# Designing a minibinder against a MarR family regulator

The target is a MarR family transcriptional regulator from Bacillota.

Target sequence: MMGELALFDIENSLGFLLAKSHKKAFNEFKTRLEPYNLTPPQFAAMAFLWKKDGINQIQLGELMDADRTTIGGIVDRLERMGLIERAINPADRRASILFVTDKGRSMQEKLEFIAAEFNNWLGRKFSEEELVDLKAKLKKIRYI

Starting binder sequence: GPMSPEEYAAAEAAAAALAEELERIQERMVEELRRKGEMTPAGRSEVLRKLAKELMRRGKELKLPDDLTGAIFLFVAELVDKAFQ

Structure prediction before any mutation:
Amino acid sequence: MMGELALFDIENSLGFLLAKSHKKAFNEFKTRLEPYNLTPPQFAAMAFLWKKDGINQIQLGELMDADRTTIGGIVDRLERMGLIERAINPADRRASILFVTDKGRSMQEKLEFIAAEFNNWLGRKFSEEELVDLKAKLKKIRYI
Amino acid sequence: GPMSPEEYAAAEAAAAALAEELERIQERMVEELRRKGEMTPAGRSEVLRKLAKELMRRGKELKLPDDLTGAIFLFVAELVDKAFQ
Repeated sequence: MMGELALFDIENSLGFLLAKSHKKAFNEFKTRLEPYNLTPPQFAAMAFLWKKDGINQIQLGELMDADRTTIGGIVDRLERMGLIERAINPADRRASILFVTDKGRSMQEKLEFIAAEFNNWLGRKFSEEELVDLKAKLKKIRYI
Repeated sequence: GPMSPEEYAAAEAAAAALAEELERIQERMVEELRRKGEMTPAGRSEVLRKLAKELMRRGKELKLPDDLTGAIFLFVAELVDKAFQ
């Protein structure tokens, strides 16, 4: 009987640990991105587009696992900042093709360095073997 | 106003012909990139930007509806991606 309360420990539950770990990582990366007026989701969008632009907004949203409202806001903001541009401008803006501008390309090296340093900081208390294992386990959760 | 079935069928035929033209154009552009040793993400982006510009110009001339113009671009982008594999 008394064991039922001990079976559910909110602070040690997988869901709570993931939520708090995400909050820590998100806030740290957000702080590091502030000098560049980018949020972590906006950086992620740029990172996908630096790797492969010439895709439409729907395709970018699929890569990011983002809903239509979220991806639309990200793309609009990046366009307003002059980091990306739309081509083939249909009435349905989600079908517009997205290209990284010269300005957006010029920021790639510095921002990727900041992202790399953030990831090193995030994983600083793990060995390389532990990080490989952790990533594998996180992928198992992501792809349930 | 909205296209009649006959007008849309003519637009589909024009779109198919344009897609074939852009396929030939992208083949030449990709071959030039390959010859120059520029089969890189930047080279890919350049080809796609030029195709998008030409598609917009020709789509306006042909008065293609947006859905057909979008479909043409996705088609040629896939061909370019296959060439970069």

Every structure and outcome here is computed, and none comes from a binding measurement.

## 1. L55F and D81Y

L55, in the binder's second helix, rests against target I88, while D81, in its third, forms a salt bridge with target K52. What do L55F and D81Y do to predicted affinity? They reduce it sharply. The mutant has no reliable bound pose. Either new ring might crowd the interface, but their effects cannot be separated.

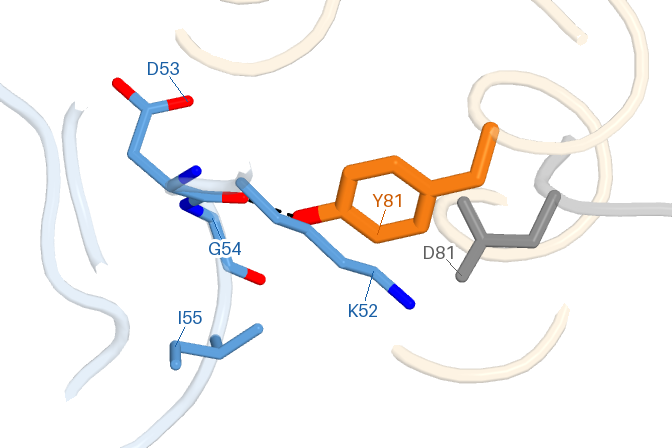
D81Y beside target K52, D53, G54 and I55, with the old side chain gray, the new one orange and target residues blue. The close-ups each come from a single predicted structure, whose polar contacts are dashed; a bond that most other predictions lack is treated as absent in the text.

## 2. R44K and D81Q

Binder R44, in helix 2, lies against target K52 despite their like charges and hydrogen-bonds to the target's D53 backbone. D81 pairs with that same lysine. Do R44K and D81Q make a better, worse or equivalent predicted binder? A far worse one, with no convincing placement. Altering both contacts with this target loop at once may be too much.

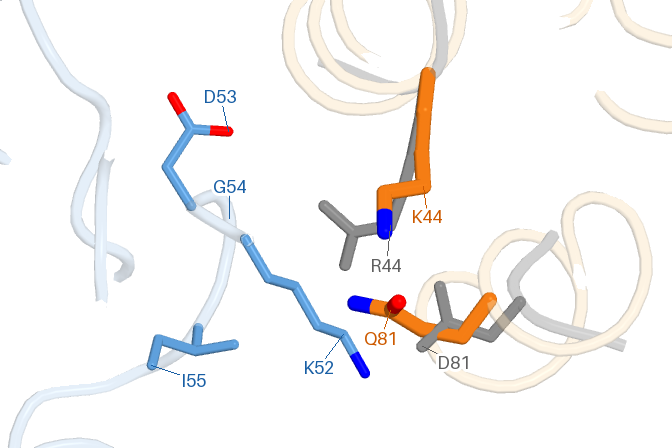
R44K and D81Q, laid onto the earlier pose, near target K52, D53, G54 and I55.

## 3. R49M and L74D

Binder R49, in helix 2, forms a salt bridge with target E85, leans on F99 and hydrogen-bonds to the V100 backbone. L74, in helix 3, grazes target N56 and Q59. How do R49M and L74D affect the modelled bound state? It is greatly destabilised.

M49 touches E85 and F99 without either polar bond, and D74 makes no lasting contact. The binder shifts, gaining links to target E85 and N89 but losing others to I88 and P90. The missing backbone bond or the new charge could be responsible.

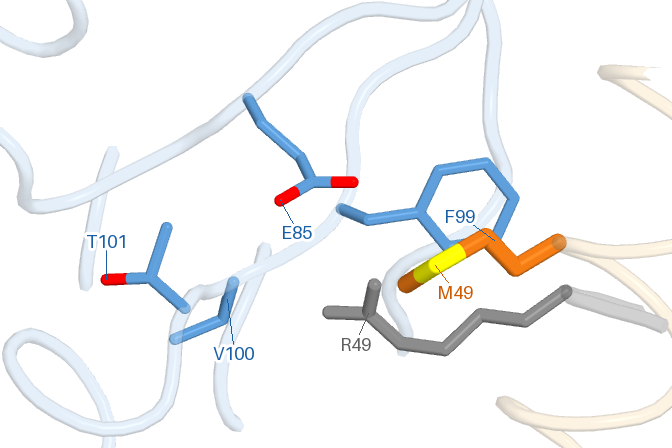
R49M near target E85, F99, V100 and T101.

## 4. R49K

R49K changes the same binder arginine, with its contacts to target E85, F99 and V100, on its own. Is this mutant predicted to bind more strongly? Yes, and it becomes the running best. K49 retains the F99 packing and V100 backbone bond but gives up the E85 salt bridge. That bridge appears dispensable, though the contacts do not explain the gain.

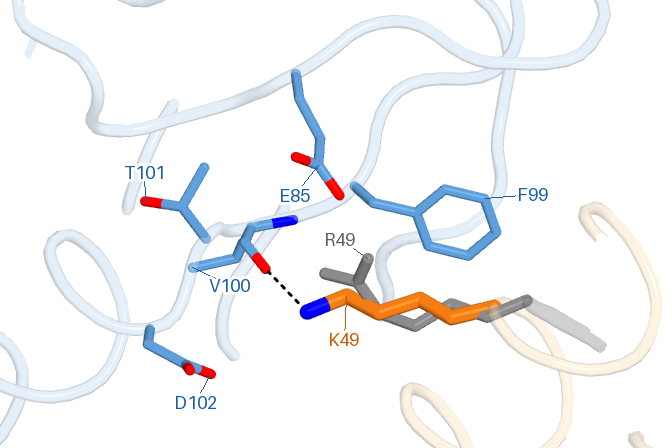
R49K among target E85, F99, V100, T101 and D102.

## 5. I25E and F73Y

Binder I25, in helix 1, has no regular contact with the target, whereas F73, in helix 3, nestles against target I88, I97 and F99. Are I25E and F73Y expected to hurt or help binding? They help, and both join the running best.

Y73 leaves I88, stays on I97 and F99, and adds a hydrogen bond to the target's G54 backbone. Its hydroxyl is the likely benefit, although E25, still without a partner, could contribute indirectly.

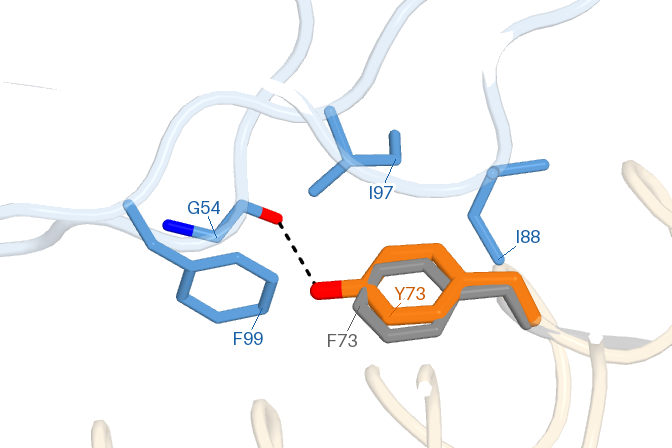
F73Y with target G54, I88, I97 and F99.

## 6. R44M and L48P

In the running best, R44 touches target K52 and holds D53 through both a backbone hydrogen bond and a salt bridge. Binder L48, a turn along, sits on target F99. What happens to computed affinity with R44M and L48P? It falls steeply, and no dependable pose emerges. Methionine cannot replace arginine's polar bonds, and proline tends to break helices, so either could be the cause.

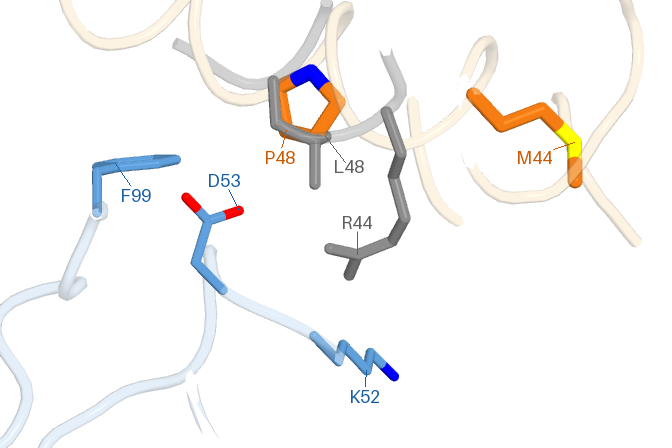
R44M and L48P near target K52, D53 and F99.

## 7. K49Q and Y73F

Binder K49 contacts target F99 and the V100 backbone, while Y73 bonds to the G54 backbone and touches I97 and F99. With K49Q and Y73F, is the predicted binder better, worse or equivalent? Much worse.

Q49 preserves both contacts, and F73 regains I88 but loses the G54 bond. This fits a useful role for the tyrosine hydroxyl, though removing the charge at position 49 may also matter.

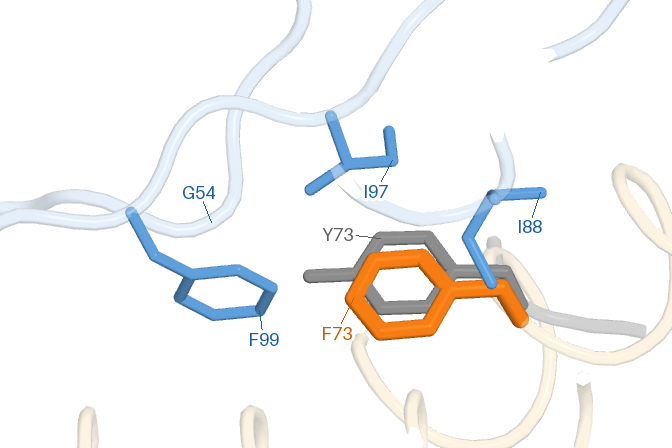
Y73F with target G54, I88, I97 and F99.

## 8. K49Y and D81P

K49Y replaces the binder lysine lying along target F99 and V100, and D81P replaces the partner of target K52. How would you describe their effect on the modelled complex? It is severely destabilised, leaving no credible pose. A ring may fit poorly where a flexible chain lay, or proline may distort helix 3.

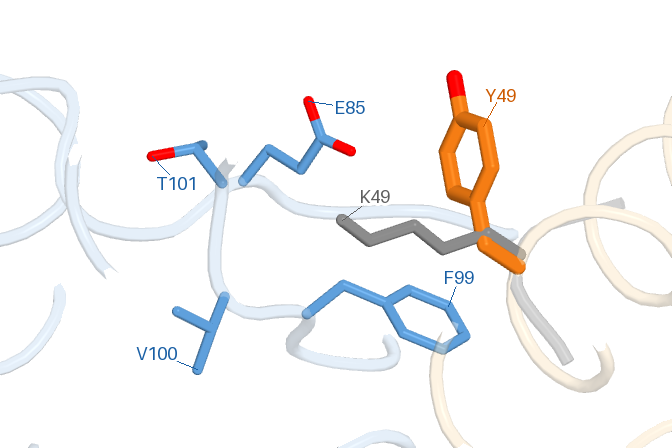
K49Y, laid onto the earlier pose, near target E85, F99, V100 and T101.

## 9. S45W and M56L

In binder helix 2, S45 hydrogen-bonds to target D53 and M56 touches target I88. Do S45W and M56L give a stronger predicted binder? No, a far weaker one, which cannot be placed with confidence. Tryptophan's bulk at a small polar site is the more obvious suspect, but the leucine's effect is not isolated.

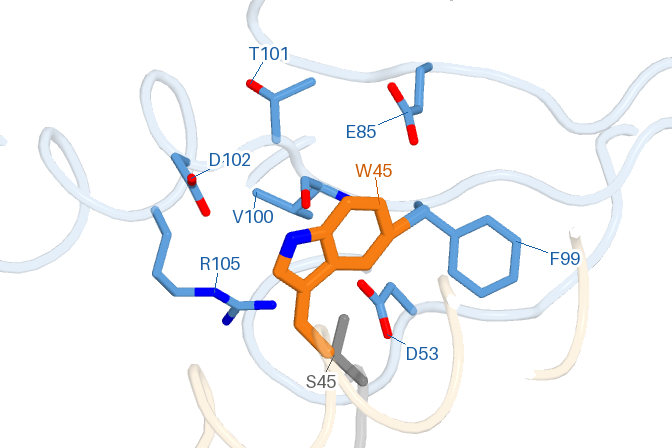
S45W near target D53, F99, V100 and R105.

## 10. A52D

Binder A52, in helix 2, faces target I88 and F99. Does A52D hurt or help modelled binding? It hurts badly. D52 touches only F99, and binder L55 also loses I88. A carboxylate probably pays heavily for shedding water against this hydrophobic patch, where it finds no compensating partner.

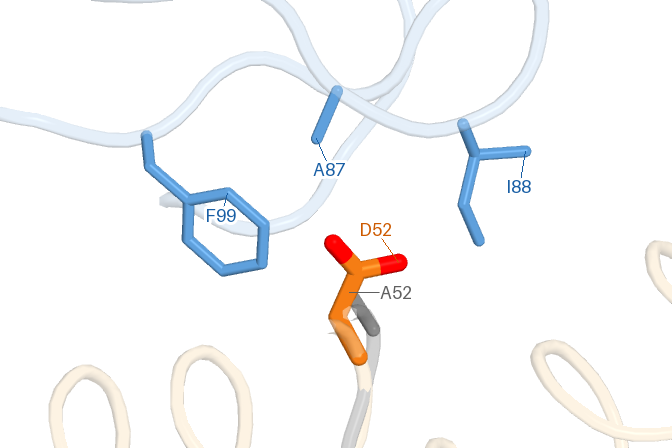
A52D facing target A87, I88 and F99.

## 11. S45K

S45K changes only the binder serine that hydrogen-bonds to target D53. What does it do to predicted affinity? It reduces it drastically, and the mutant finds no trustworthy pose. Lysine might seem a natural match for aspartate, but, as with tryptophan, there may simply be too little room.

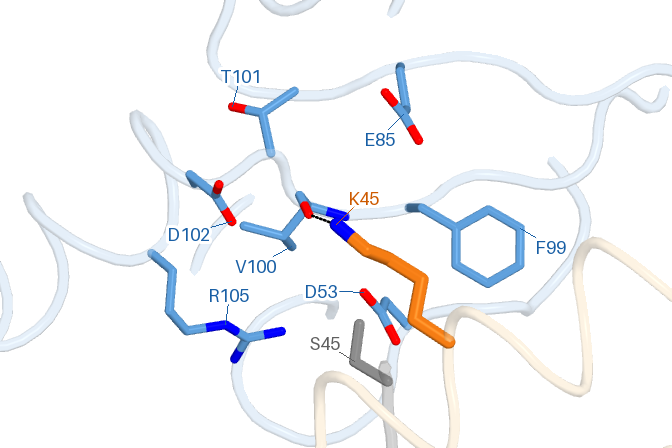
S45K near target D53, F99, V100 and R105.

## 12. D66M and Y73I

Binder D66, in helix 3, touches target P90 and hydrogen-bonds to the A91 backbone. Y73 links the target's G54 backbone with I97 and F99. Should D66M and Y73I make a better, worse or equivalent binder? The prediction is far worse, with no settled pose. Both substitutions remove side-chain hydrogen bonding, which plausibly leaves helix 3 poorly anchored.

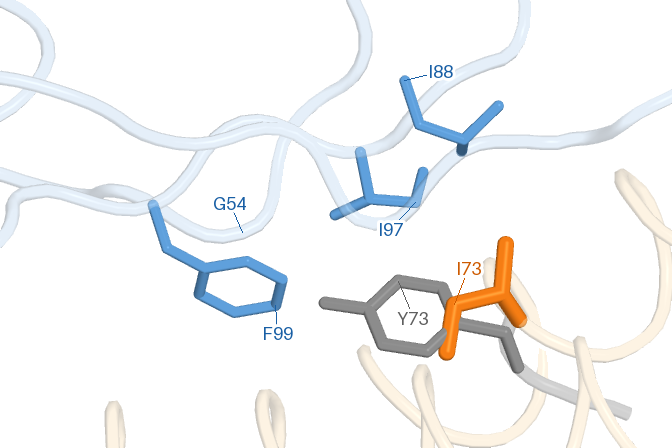
Y73I with target G54, I88, I97 and F99.

## 13. A52Y and K82R

Binder A52 lies against target I88 and F99, while K82, in helix 3, has no persistent target contact. What do A52Y and K82R do to the computed bound state? They stabilise it, and both enter the running best.

Y52 spreads across target A87, I97 and F99 and hydrogen-bonds to the I88 backbone. Binder D66 gains a salt bridge with target R93 and binder T69 meets P90, while L55 leaves I88 and Y73 leaves F99. R82 still has no steady partner, so the likelier source of the gain is tyrosine covering surface that alanine could not reach.

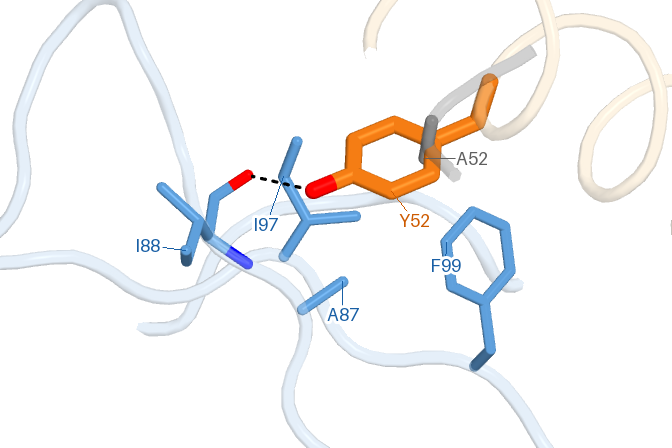
A52Y against target A87, I88, I97 and F99.

## 14. T69I

Binder T69, in helix 3, now rests on target P90. Is the T69I mutant expected to bind more strongly? No, about as well, so the running best keeps threonine. I69 also touches P90, while the bridge from binder D66 to target R93 disappears. Either branched side chain seems adequate, and that bridge may not be essential.

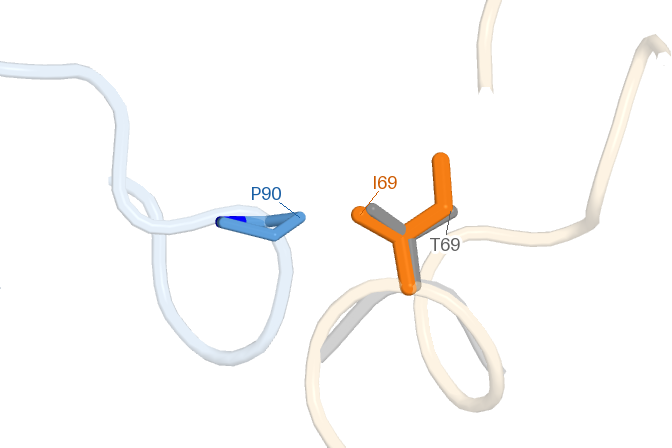
T69I beside target P90.

## 15. R44V and Y52E

Binder R44 engages target K52 and D53, and Y52 covers A87, I97 and F99 while bonding to the I88 backbone. Do R44V and Y52E hurt or help predicted binding? They hurt greatly, and no reliable pose remains. Valine lacks arginine's reach and charge, while glutamate, like the earlier aspartate, brings an acid to a hydrophobic patch. Either might suffice.

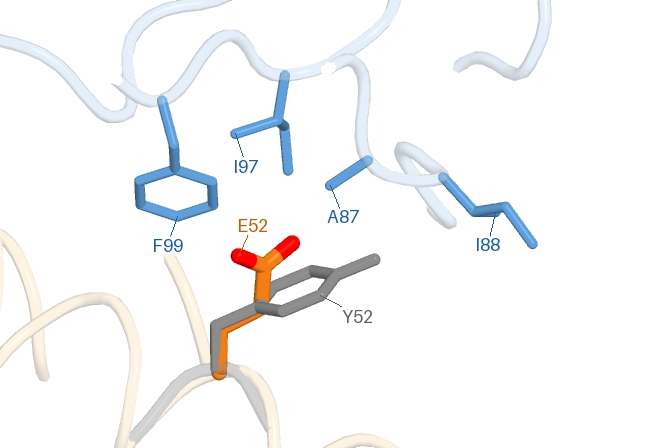
Y52E, laid onto the earlier pose, near target A87, I88, I97 and F99.

## 16. Y52F

Y52F removes just the hydroxyl from the binder tyrosine that touches target A87, I97, F99 and the I88 backbone. What does this do to computed affinity? It reduces it sharply.

F52 lies on the same three side chains, but the backbone hydrogen bond is gone, and binder M56 loses I88. This single substitution suggests that the ring needs its hydroxyl to be an asset here.

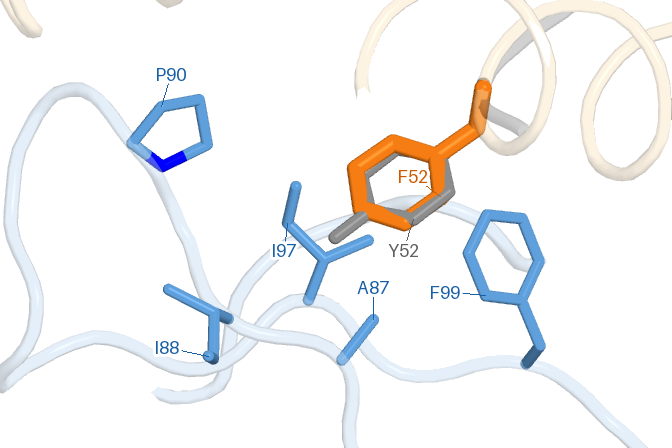
Y52F with target A87, I88, P90, I97 and F99.

## 17. Y73L and R82K

Binder Y73 bonds to the target's G54 backbone and touches I97, while R82 has no lasting contact. Do Y73L and R82K yield a better, worse or equivalent predicted binder? A worse one. L73 touches target P90 and I97 but cannot make the G54 bond, and K82 remains unpartnered. The missing bond is the probable cost, consistent with the other replacements of Y73.

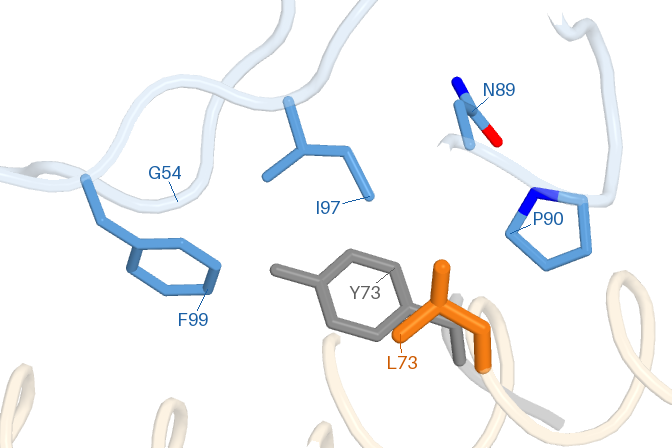
Y73L near target G54, N89, P90, I97 and F99.

## 18. D81S

D81S changes only the binder aspartate paired with target K52. How does the modelled bound state respond? It is essentially unaltered, and the running best keeps D81.

S81 merely brushes K52, and binder M56 loses its contact with target I88. The salt bridge therefore seems to add little. The earlier mutants changed at position 81 probably suffered from their companion substitutions or the particular residue introduced.

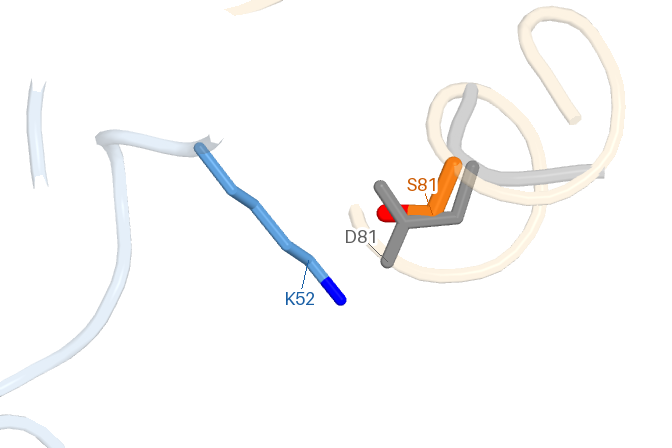
D81S beside target K52.

## What the predictions favor

The overall best is mutant 13, which carries I25E, R49K, A52Y, F73Y and K82R. Its modelled interface is confident, and it is predicted to bind far better than the starting design.

Final binder sequence: GPMSPEEYAAAEAAAAALAEELEREQERMVEELRRKGEMTPAGRSEVLKKLYKELMRRGKELKLPDDLTGAIYLFVAELVDRAFQ

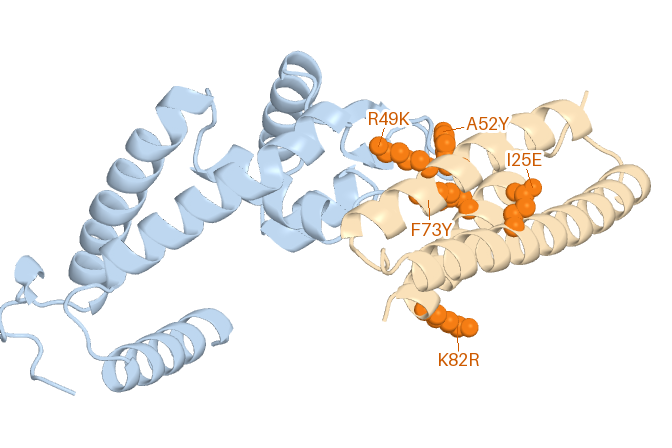
The whole final complex, with the target pale blue, the binder pale orange and side chains that differ from the start as orange spheres.

The predictions favor covering the target's hydrophobic strand residues A87, I97 and F99 while hydrogen-bonding to nearby backbone. Tyrosine does both at binder position 52, bonding to target I88, and at position 73, bonding to target G54. The evidence is clearest at 52, since 73 never changes alone. At binder position 49, lysine is preferred to arginine, lying along target F99 and bonding to the V100 backbone.

Around this core, the models favor a small polar residue at binder position 45 facing target D53. Binder R44 beside that aspartate, L48 on target F99 and D66 near target R93 are sensible to retain, though each is changed only in a pair. Binder position 69 accepts threonine or isoleucine, and position 81 aspartate or serine.

The predictions argue against acids or phenylalanine at binder position 52, large side chains at 45, losing the hydroxyl at 73 and, tentatively, prolines within the contacting helices. Salt bridges to target E85, K52 and R93 can each disappear without a predicted penalty, so the models give priority to snug packing combined with hydrogen bonds to the target's backbone.